# Editing a minibinder against an HTH deoR-type domain-containing protein

The target was an HTH deoR-type domain-containing protein.

Target sequence: MARASSALLKRRLDIAEIVRKQGEVKVDKLSDMLRVSNVTIRQDLTYLEQQGYLKRSFGGAIYISPENLINHTTIEPLNYTNIGMERGEIDLVKNCLNYINDGDTLFLSHGNLIRKLIPFLHNKKSLRLIMNDINNAQLVKEFSDAEVILVGGVLQDGNTLQNSNTLTPILNQFHISHFIFELAAINDNNHLIIENSEQQNTYQQIFKNADHTIGVLPQRFLLPDNYSIGKLKHMDVVILSKAAVTEYHQQLIDSDFKQRAINKYCITYHNSKVI

Starting binder sequence: GSDEEEAINEANRQKLVEVLIALLAELSPKYAELKKELRSVIVAVASAEEGAYKEARELLLKIADEAGGDSERIQQLLLEAFVIAGDLEDAENA

Co-folded model of the target and the binder:
């Protein structure tokens, strides 16, 4: 049975589509097309204006496309790594899939960037994922048959968990093939920098214990404080945003990394001394 | 130019993925089959598969019919996703 509010929503979707396609449309035209009163059309246009998809004009409405709005709403989790830029992040993290095999045990770091990898795990079977982010762990359950092991401990802002005492037994029990994490920066002394001080100790331990490490480095406009988790010379793979190439390319080359793959939005570097 | 248009389309694709994930989280477990379809569409959109935006819009209309009355939050997510997917579909067809 169709609900009254469902019918209202569908009419508003129709109006939004008409305004989007035509750019500008009059109330009378919408009323004729949709067979509803001018009063109803004006109410719908006021709602759509309030939501930001159009602007009322004399007797009608003008479309405002989503790219012309600065979206400050909190649909997404807190995003420490995307200040000012969101381009190419899905493609950046997709490159991690090249290193993930069925049956692998991985550590996936917290945060919004790594979250974008999770839908693609549907193609991987029998993964074991060790994680410290409740929101990301819940999302894994929607897309994968993976066993998820949360590092227990103190609940932090952003629904992450930290406690080095709970981590050590996990590291002793499970062999981690890949540690996949967001790099916030590589500093001038070749330290691998993360944004979150509360995870520094956890990620230092995982970095030392995983067979392979994959750092995903998006463009940054603000560098975080120096929460080092290890040295670049011990890193296996850096997946670098093309927007950040000018900043990091020479440093990676000087550290014996070689470009392995060049994609539309990113360049993958392999450490020639390690792999 | 074409570089600016592609950057806008890439940003919109990422936004659509996040809005669809938020919608997935808001839908009641009683909509198990719609949620299964939505997971498939999220992967297709994230992969930039041909026709994924059209599939998203068709599913969004189906969700609007069946679950659009459940909350204002769901209505807002459906509207946002539908508009973004429309712009992306138009860009793909151009």
């Amino acid at each position: 049975m169709a609900r009254a509010s469902s019918a209202l929503l569908k009419r508003r979707l129709d109006i939004a589509e008409i305004v989007r396609k035509q750019g500008e449309v009059k109330v009378d035209k919408l009323s004729d097309m949709l067979r509803v009163s001018n009063v109803t059309i004006r109410q719908d246009l006021t709602y759509l204006e309030q939501q930001g998809y159009l602007k009322r004009s004399f007797g009608g409405a003008i479309y405002i496309s989503p790219e012309n709005l600065i979206n400050h709403t909190t649909i997404e989790p807190l995003n420490y790594t995307n200040i000012g830029m969101e381009r190419g992040e899905i493609d950046l993290v997709k490159n991690c899939l090249n290193y993930i095999n069925d049956g692998d045990t991985l550590f996936l770091s917290h945060g919004n960037l790594i979250r974008k990898l999770i839908p693609f795990l549907h193609n991987k079977k029998s993964l074991r994922l060790i994680m410290n982010d409740i929101n990301n762990a819940q999302l894994v359950k929607e897309f994968s048959d993976a066993e998820v092991i949360l590092v227990g401990g103190v609940l932090q802002d952003g629904n992450t968990l930290q406690n080095s005492n709970t981590l050590t037994p996990i590291l002793n029990q499970f062999h981690i093939s890949h540690f996949i994490f967001e790099l916030a920066a590589i500093n001038d002394n070749n330290h691998l920098i993360i944004e979150n001080s509360e995870q520094q100790n956890t990620y230092q331990q995982i970095f030392k214990n995983a067979d392979h490490t994959i750092g995903v480095l998006p463009q940054r406009f603000l560098l975080p404080d120096n929460y080092s988790i290890g040295k670049l010379k011990h890193m296996d793979v850096v997946i670098l945003s093309k927007a950040a190439v000018t900043e990091y390319h020479q440093q990676l080359i000087d550290s014996d990394f070689k470009q392995r793959a060049i994609n539309k939005y990113c360049i993958t570097y392999h450490n020639s001394k390690v792999i | 130019g074409s570089d600016e248009e592609e950057a806008i389309n890439e940003a919109n694709r990422q936004k659509l993925v996040e809005v669809l994930i938020a919608l997935l989280a808001e839908l009641s477990p009683k909509y198990a089959e719609l949620k299964k379809e939505l997971r498939s569409v999220i992967v297709a959109v994230a992969s930039a598969e041909e026709g994924a935006y059209k599939e998203a819009r068709e599913l969004l209309l189906k969700i609007a019919d069946e679950a659009g009355g459940d909350s204002e939050r769901i209505q807002q997510l459906l509207l946002e996703a539908f508009v973004i997917a429309g712009d992306l579909e138009d860009a793909e067809n151009a």

All structures and binding effects described here were predicted by computation, and none was measured.

## Trial 1: Gly69 to Ser

Changing Gly69 to Ser in the binder's third helix was predicted to be tolerated. Glycine only grazed the target's Ser5 and Ser6, and serine did much the same while also brushing Arg3. The small polar side chain apparently fitted without finding a firm partner. The starting design remained the current lead.

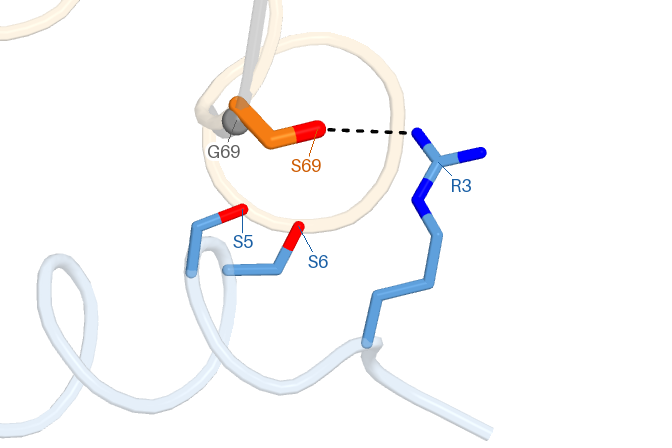
Gly69 to Ser beside target Arg3, Ser5 and Ser6, with the old side chain in gray, the new one in orange and target residues in blue. These views use one predicted model apiece and draw its polar contacts as dashes; the discussion ignores those that don't recur across predictions.

## Trial 2: Gly86 to Ala

With Gly86 to Ala in the binder's fourth helix, computed binding went down. The glycine backbone had hydrogen-bonded to target Arg20, whereas alanine simply packed against that residue. Binder Arg57 also lost its salt bridge to target Glu17. Even a methyl group may have been enough to disturb this close polar approach, and the edit was dropped.

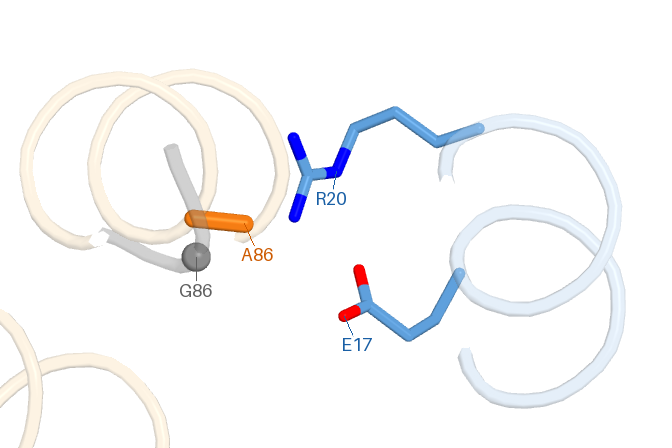
Gly86 to Ala, shown with target Glu17 and Arg20.

## Trial 3: Gln76 to Met

Gln76 to Met, also in the fourth helix, left computed binding about level. Glutamine had lightly touched the target's Tyr47, Gln51 and Tyr53, while the flexible, nonpolar methionine settled against Gln51. Binder Asp65 gained a salt bridge to target Lys10, but binder Glu72 lost its hydrogen bond to Tyr47. These changes may have offset one another, and the current lead stayed.

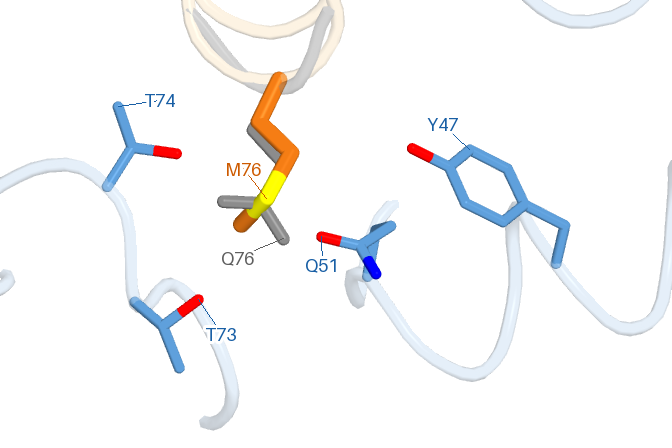
Gln76 to Met near target Tyr47 and Gln51.

## Trial 4: Glu18 to Tyr and Val83 to Trp

Glu18 to Tyr in the binder's first helix, together with Val83 to Trp in the fourth, was predicted to be severely damaging. Glu18 had made only glancing contacts, whereas tyrosine packed against target Asn112 and Lys116 and hydrogen-bonded to the Asn112 backbone. Tryptophan kept valine's contacts with target Tyr53 and Tyr63 and added Ala16 and Pro66.

More contact therefore did not mean a better design. Either large ring might have strained the fit, but neither was tested alone. Both were discarded.

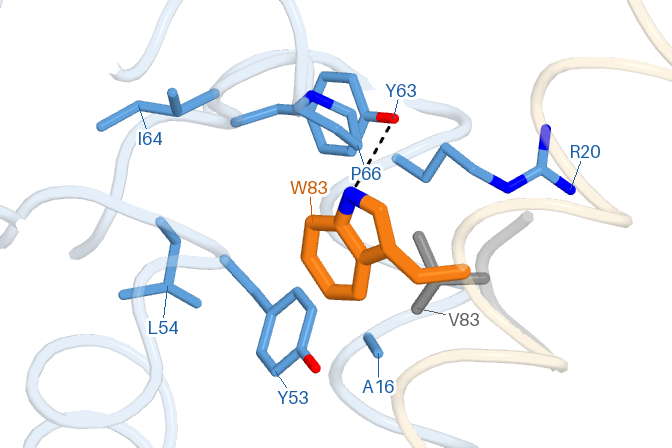
Val83 to Trp among target Ala16, Tyr53, Tyr63 and Pro66.

## Trial 5: Val19 to Leu

The first-helix edit Val19 to Leu was tolerated in the prediction. The longer leucine turned a faint contact with target Ile75 into hydrophobic packing, while elsewhere binder Leu79 came away from target Gln51. The extra reach brought no net benefit, so valine was retained.

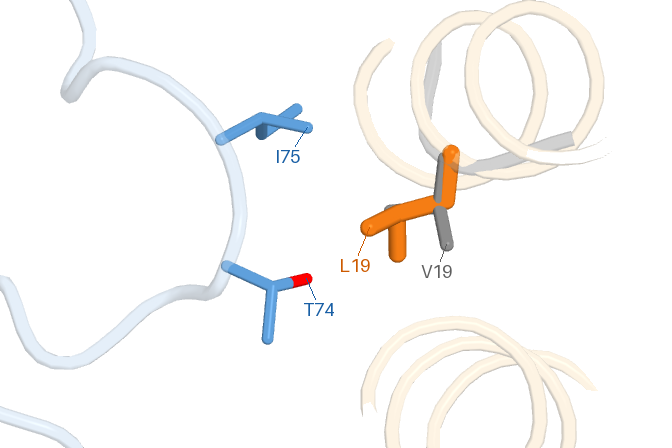
Val19 to Leu next to target Thr74 and Ile75.

## Trial 6: Ala22 to Tyr

Computed binding hardly moved with Ala22 to Tyr, further along the same helix. Alanine had scarcely reached target Ile75, whereas tyrosine lay against target Tyr80 and hydrogen-bonded to its backbone. These partners sat in a long loop, which may explain why a ring could be accommodated without much reward. The current lead was unchanged.

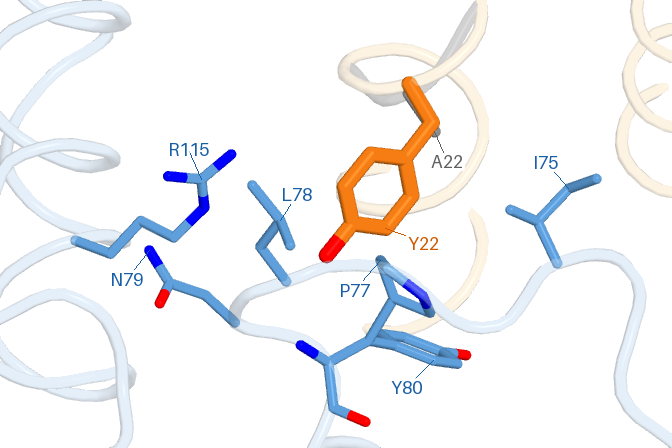
Ala22 to Tyr beside target Ile75 and Tyr80.

## Trial 7: Val43 to Phe

Val43 to Phe, in the binder's second helix, was predicted to be damaging. Valine had nestled against the target's Pro119, His122 and Phe143, and phenylalanine gave these up for Phe120. The ring was probably too large for the recess that the compact valine occupied. The edit was not kept.

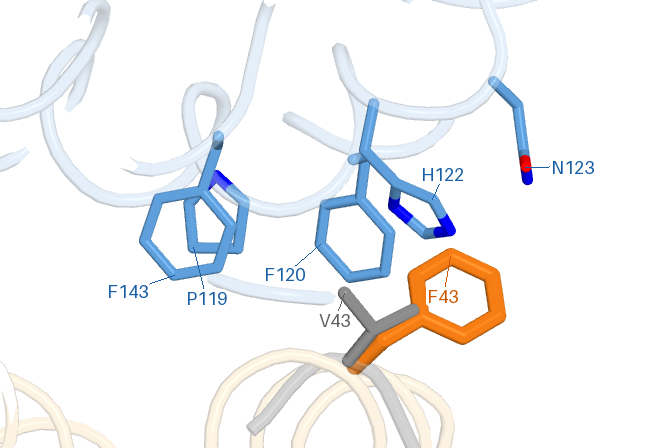
Val43 to Phe with target Pro119, Phe120, His122 and Phe143.

## Trial 8: Glu18 to Gln

Computed binding went up with Glu18 to Gln in the first helix. Glutamate had only skimmed target Ile75, Asn112 and Lys116, but glutamine hydrogen-bonded to target Asn82 and the backbone of Ile83. Its neutral amide can donate as well as accept hydrogen bonds, which plausibly suited this loop better than a carboxylate.

Neighboring contacts shifted too. Binder Glu10 gained a salt bridge to target Arg87, and binder Arg13 and Gln14 engaged target Met85, while binder Glu6 lost its salt bridge to target Lys264. The benefit may have come from this wider rearrangement. This design became the current lead.

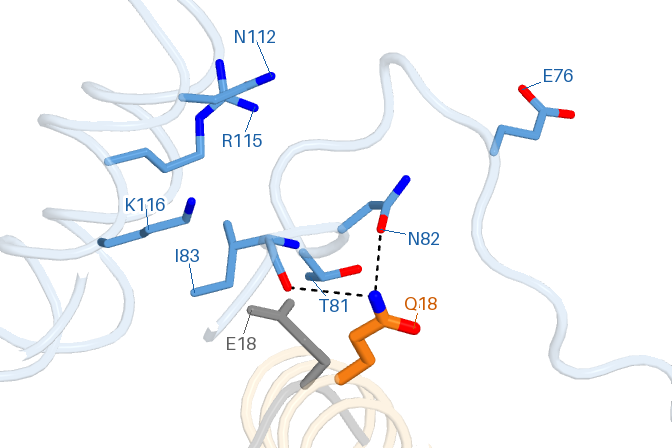
Glu18 to Gln with target Asn82, Ile83, Asn112 and Lys116.

## Trial 9: Phe82 to Trp

Phe82 to Trp, in the binder's fourth helix, made little difference to computed binding. Tryptophan preserved the packing against target Leu13, added a hydrogen bond to its backbone and reached Glu17. Phenylalanine seemingly already supplied the hydrophobic cover this site needed, and it stayed in the current lead.

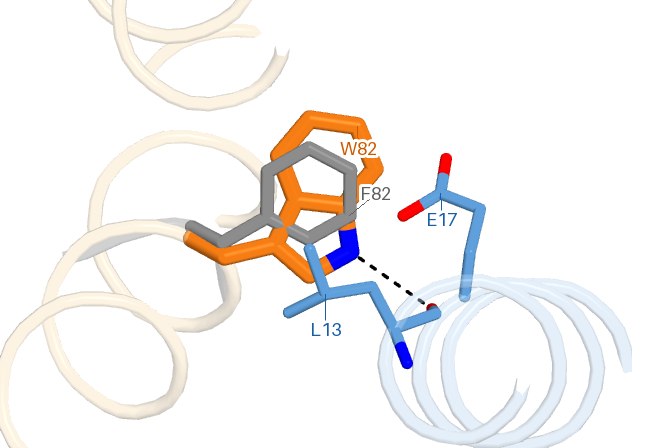
Phe82 to Trp against target Leu13 and Glu17.

## Trial 10: Arg39 to Asn and Glu72 to Gln

Combining Arg39 to Asn in the binder's second helix with Glu72 to Gln in the fourth sent computed binding sharply down. Asparagine still packed against target His122 and Phe143 but lacked arginine's hydrogen bond to the Glu142 backbone. Gln72 lost the hydrogen bond that glutamate had made to target Tyr47.

That Tyr47 bond had also vanished in Trial 3 without harm, making the loss of the long, charged arginine the likelier cause, though this was not isolated. Neither edit was carried forward.

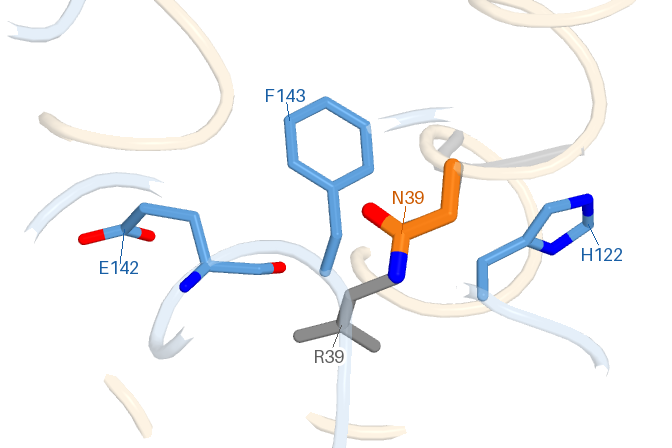
Arg39 to Asn beside target His122, Glu142 and Phe143.

## Trial 11: Leu24 to Arg and Val43 to Leu

Leu24 to Arg in the binder's first helix and Val43 to Leu in the second were together predicted to be highly damaging. Arginine replaced leucine's packing on target Glu142 and Phe143 with a hydrogen bond to the Glu142 backbone. Leu43 kept target Pro119 and Phe120 but lost His122. Both edits thinned the packing in one region, so their shares of the loss could not be separated here. The pair was rejected.

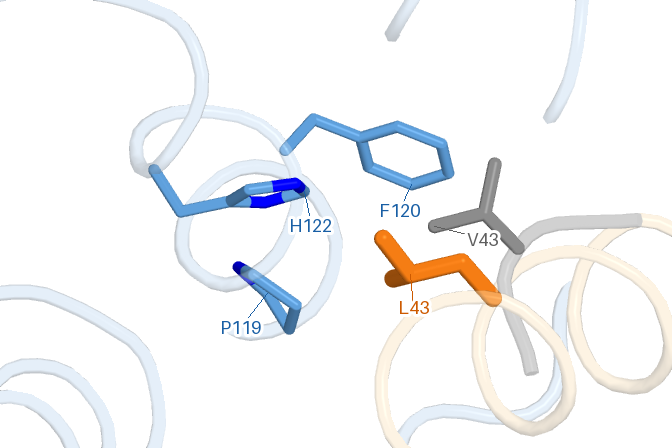
Val43 to Leu near target Pro119, Phe120 and His122.

## Trial 12: Glu10 to Leu and Val17 to Tyr

Computed binding fell when Glu10 to Leu was paired with Val17 to Tyr, both in the first helix. Leucine traded the salt bridge with target Arg87 for packing against Arg87, Gly88 and Tyr265. Tyrosine left valine's partner, target Met85, for Ile90, Lys116 and Pro119, and hydrogen-bonded to the Lys116 backbone.

Binder Arg13 and Gln14 also let go of Met85, and Gln18 lost its bond to target Asn82. The pair seemed to undo much of the arrangement gained in Trial 8, and it was set aside.

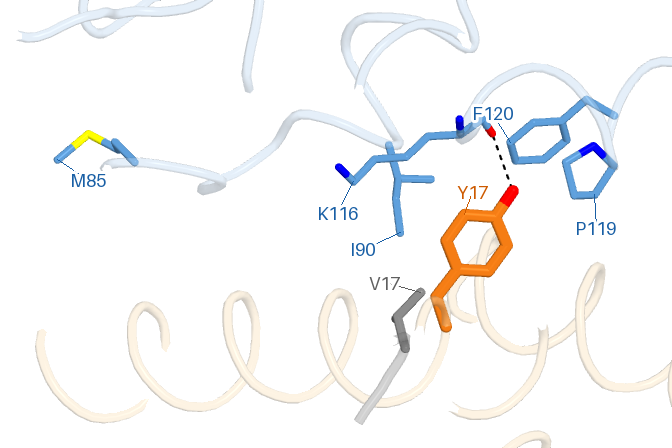
Val17 to Tyr with target Met85, Ile90, Lys116 and Pro119.

## Trial 13: Asp65 to Ser

The third-helix edit Asp65 to Ser was predicted to be tolerated. The backbone of Asp65 had hydrogen-bonded to target Ser6, which serine only brushed, and binder Glu72 again lost its bond to target Tyr47. Neither bond appeared essential. With nothing gained, the current lead kept aspartate.

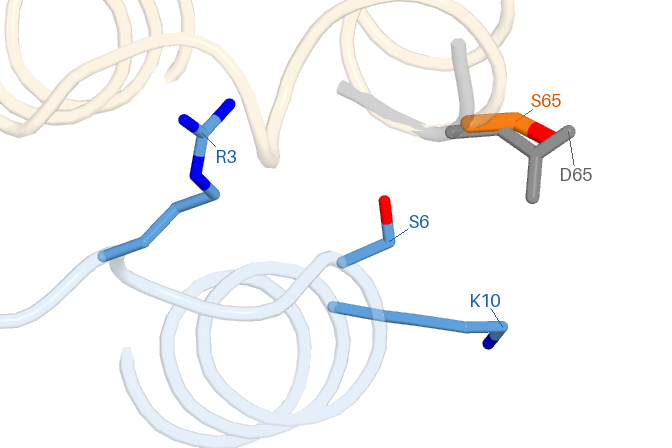
Asp65 to Ser near target Arg3, Ser6 and Lys10.

## Trial 14: Leu24 to Arg

On its own, Leu24 to Arg drove computed binding far down. Arginine formed a salt bridge with target Glu142, but leucine's packing against Glu142 and Phe143 disappeared, as did binder Ala25's contact with Glu142. An ion pair, which must compete with water, was probably a poor substitute for nonpolar cover over Phe143. This edit could by itself have accounted for the loss in Trial 11, and it was discarded.

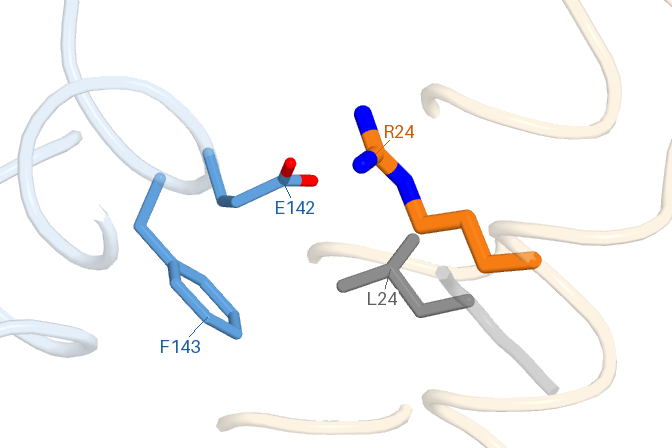
Leu24 to Arg facing target Glu142 and Phe143.

## Trial 15: Ala22 to Gln and Glu80 to Phe

Ala22 to Gln in the binder's first helix, with Glu80 to Phe in the fourth, was predicted to be advantageous. Where alanine had barely reached the target, glutamine hydrogen-bonded to the backbone of target Glu76 and packed against Pro77. Phe80 retained glutamate's backbone hydrogen bond and packing with target Tyr53, and extended to Leu69 and Ile75.

An aromatic ring plausibly suited those hydrophobic neighbors better than a charge did. Binder Gln18 also gained contact with target Pro77 while losing its bond to the Ile83 backbone. Neither edit could be credited alone, and both entered the new current lead.

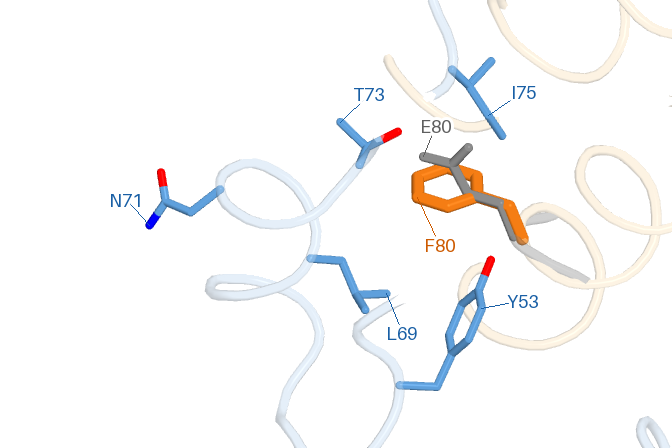
Glu80 to Phe among target Tyr53, Leu69 and Ile75.

## Trial 16: Leu24 to Ile and Asp65 to Asn

Making Leu24 to Ile and Asp65 to Asn together left computed binding essentially unchanged. In the binder's first helix, isoleucine lost contact with target Glu142 but still covered Phe143, supporting the idea that nonpolar packing mattered there. In the third, asparagine gave up a backbone hydrogen bond to target Ser6 and a salt bridge to Lys10 at no evident cost. The current lead stayed as it was.

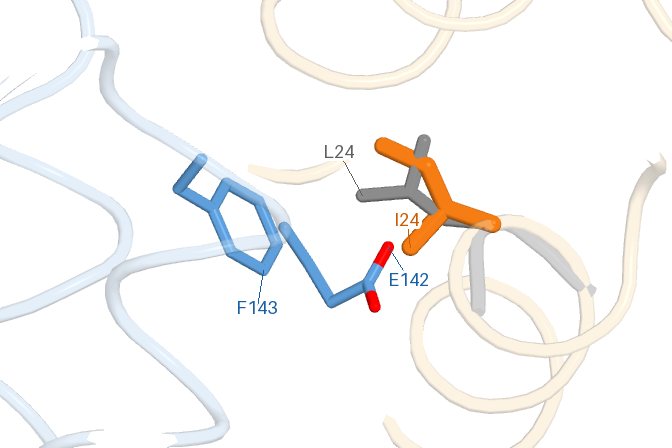
Leu24 to Ile beside target Glu142 and Phe143.

## Trial 17: Arg13 to Gln and Ala46 to Lys

A steep drop in computed binding followed Arg13 to Gln in the binder's first helix and Ala46 to Lys in the second. Arginine had hydrogen-bonded to the backbone of target Met85, despite lying near the like-charged Arg87, and glutamine found no lasting partner. Lysine pressed against target Pro119 and Phe120, where alanine had only lightly touched Met85, Ile90 and Phe120.

Binder Glu10 also lost its salt bridge to Arg87. The missing loop contacts, a charge placed on a nonpolar surface, or both could have been responsible. Neither edit was adopted.

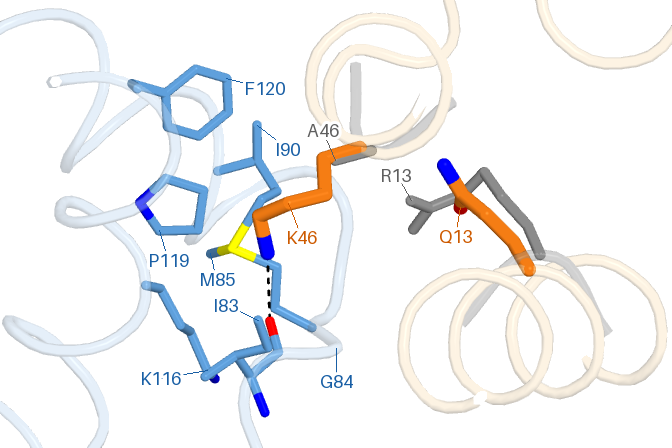
Ala46 to Lys and Arg13 to Gln with target Met85, Ile90, Pro119 and Phe120.

## The best design and what the target wants

The best design came from Trial 15 and carried Glu18 to Gln, Ala22 to Gln and Glu80 to Phe. Its computed binding was far better than that of the starting design, and its interface was predicted with confidence.

Final binder sequence: GSDEEEAINEANRQKLVQVLIQLLAELSPKYAELKKELRSVIVAVASAEEGAYKEARELLLKIADEAGGDSERIQQLLLFAFVIAGDLEDAENA

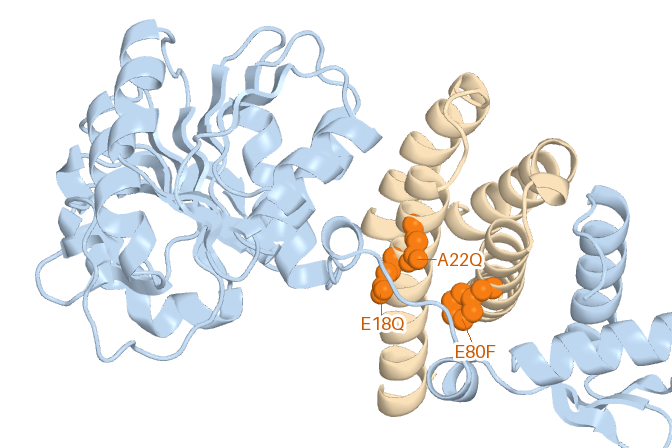
The final complex, with the target in pale blue, the binder in pale orange and the side chains that differ from the start as orange spheres.

Around target Pro119, Phe120, His122 and Phe143, the predictions favor modest aliphatic side chains: leucine or isoleucine at binder position 24 and valine at 43, with Ile21 and Ile42 also covering Phe143. They argue against arginine at 24 and phenylalanine at 43. Keeping Arg39 and a small residue at 46 looks prudent, although that evidence came from paired edits.

Along the target loop from Glu76 to Arg87, the predictions favor a neutral amide at binder position 18, and the best design had another at 22. Glu10, Arg13 and Val17 held the Met85 to Arg87 stretch, and the paired edits that replaced them fared worse.

For the binder's fourth helix, the predictions favor nonpolar contact with target Leu13, Tyr53 and Tyr63 through Leu79, Phe82 and Val83, joined by Phe80, which arrived together with Gln22. Position 86 is best left as glycine beside target Arg20, where binder Asp87 and Asp90 formed salt bridges. Binder positions 19, 65, 69 and 76 accepted the substitutions tried without improving. Throughout, the predictions favor side chains that match the local shape and polarity, and give no reason to add bulk merely to make more contacts.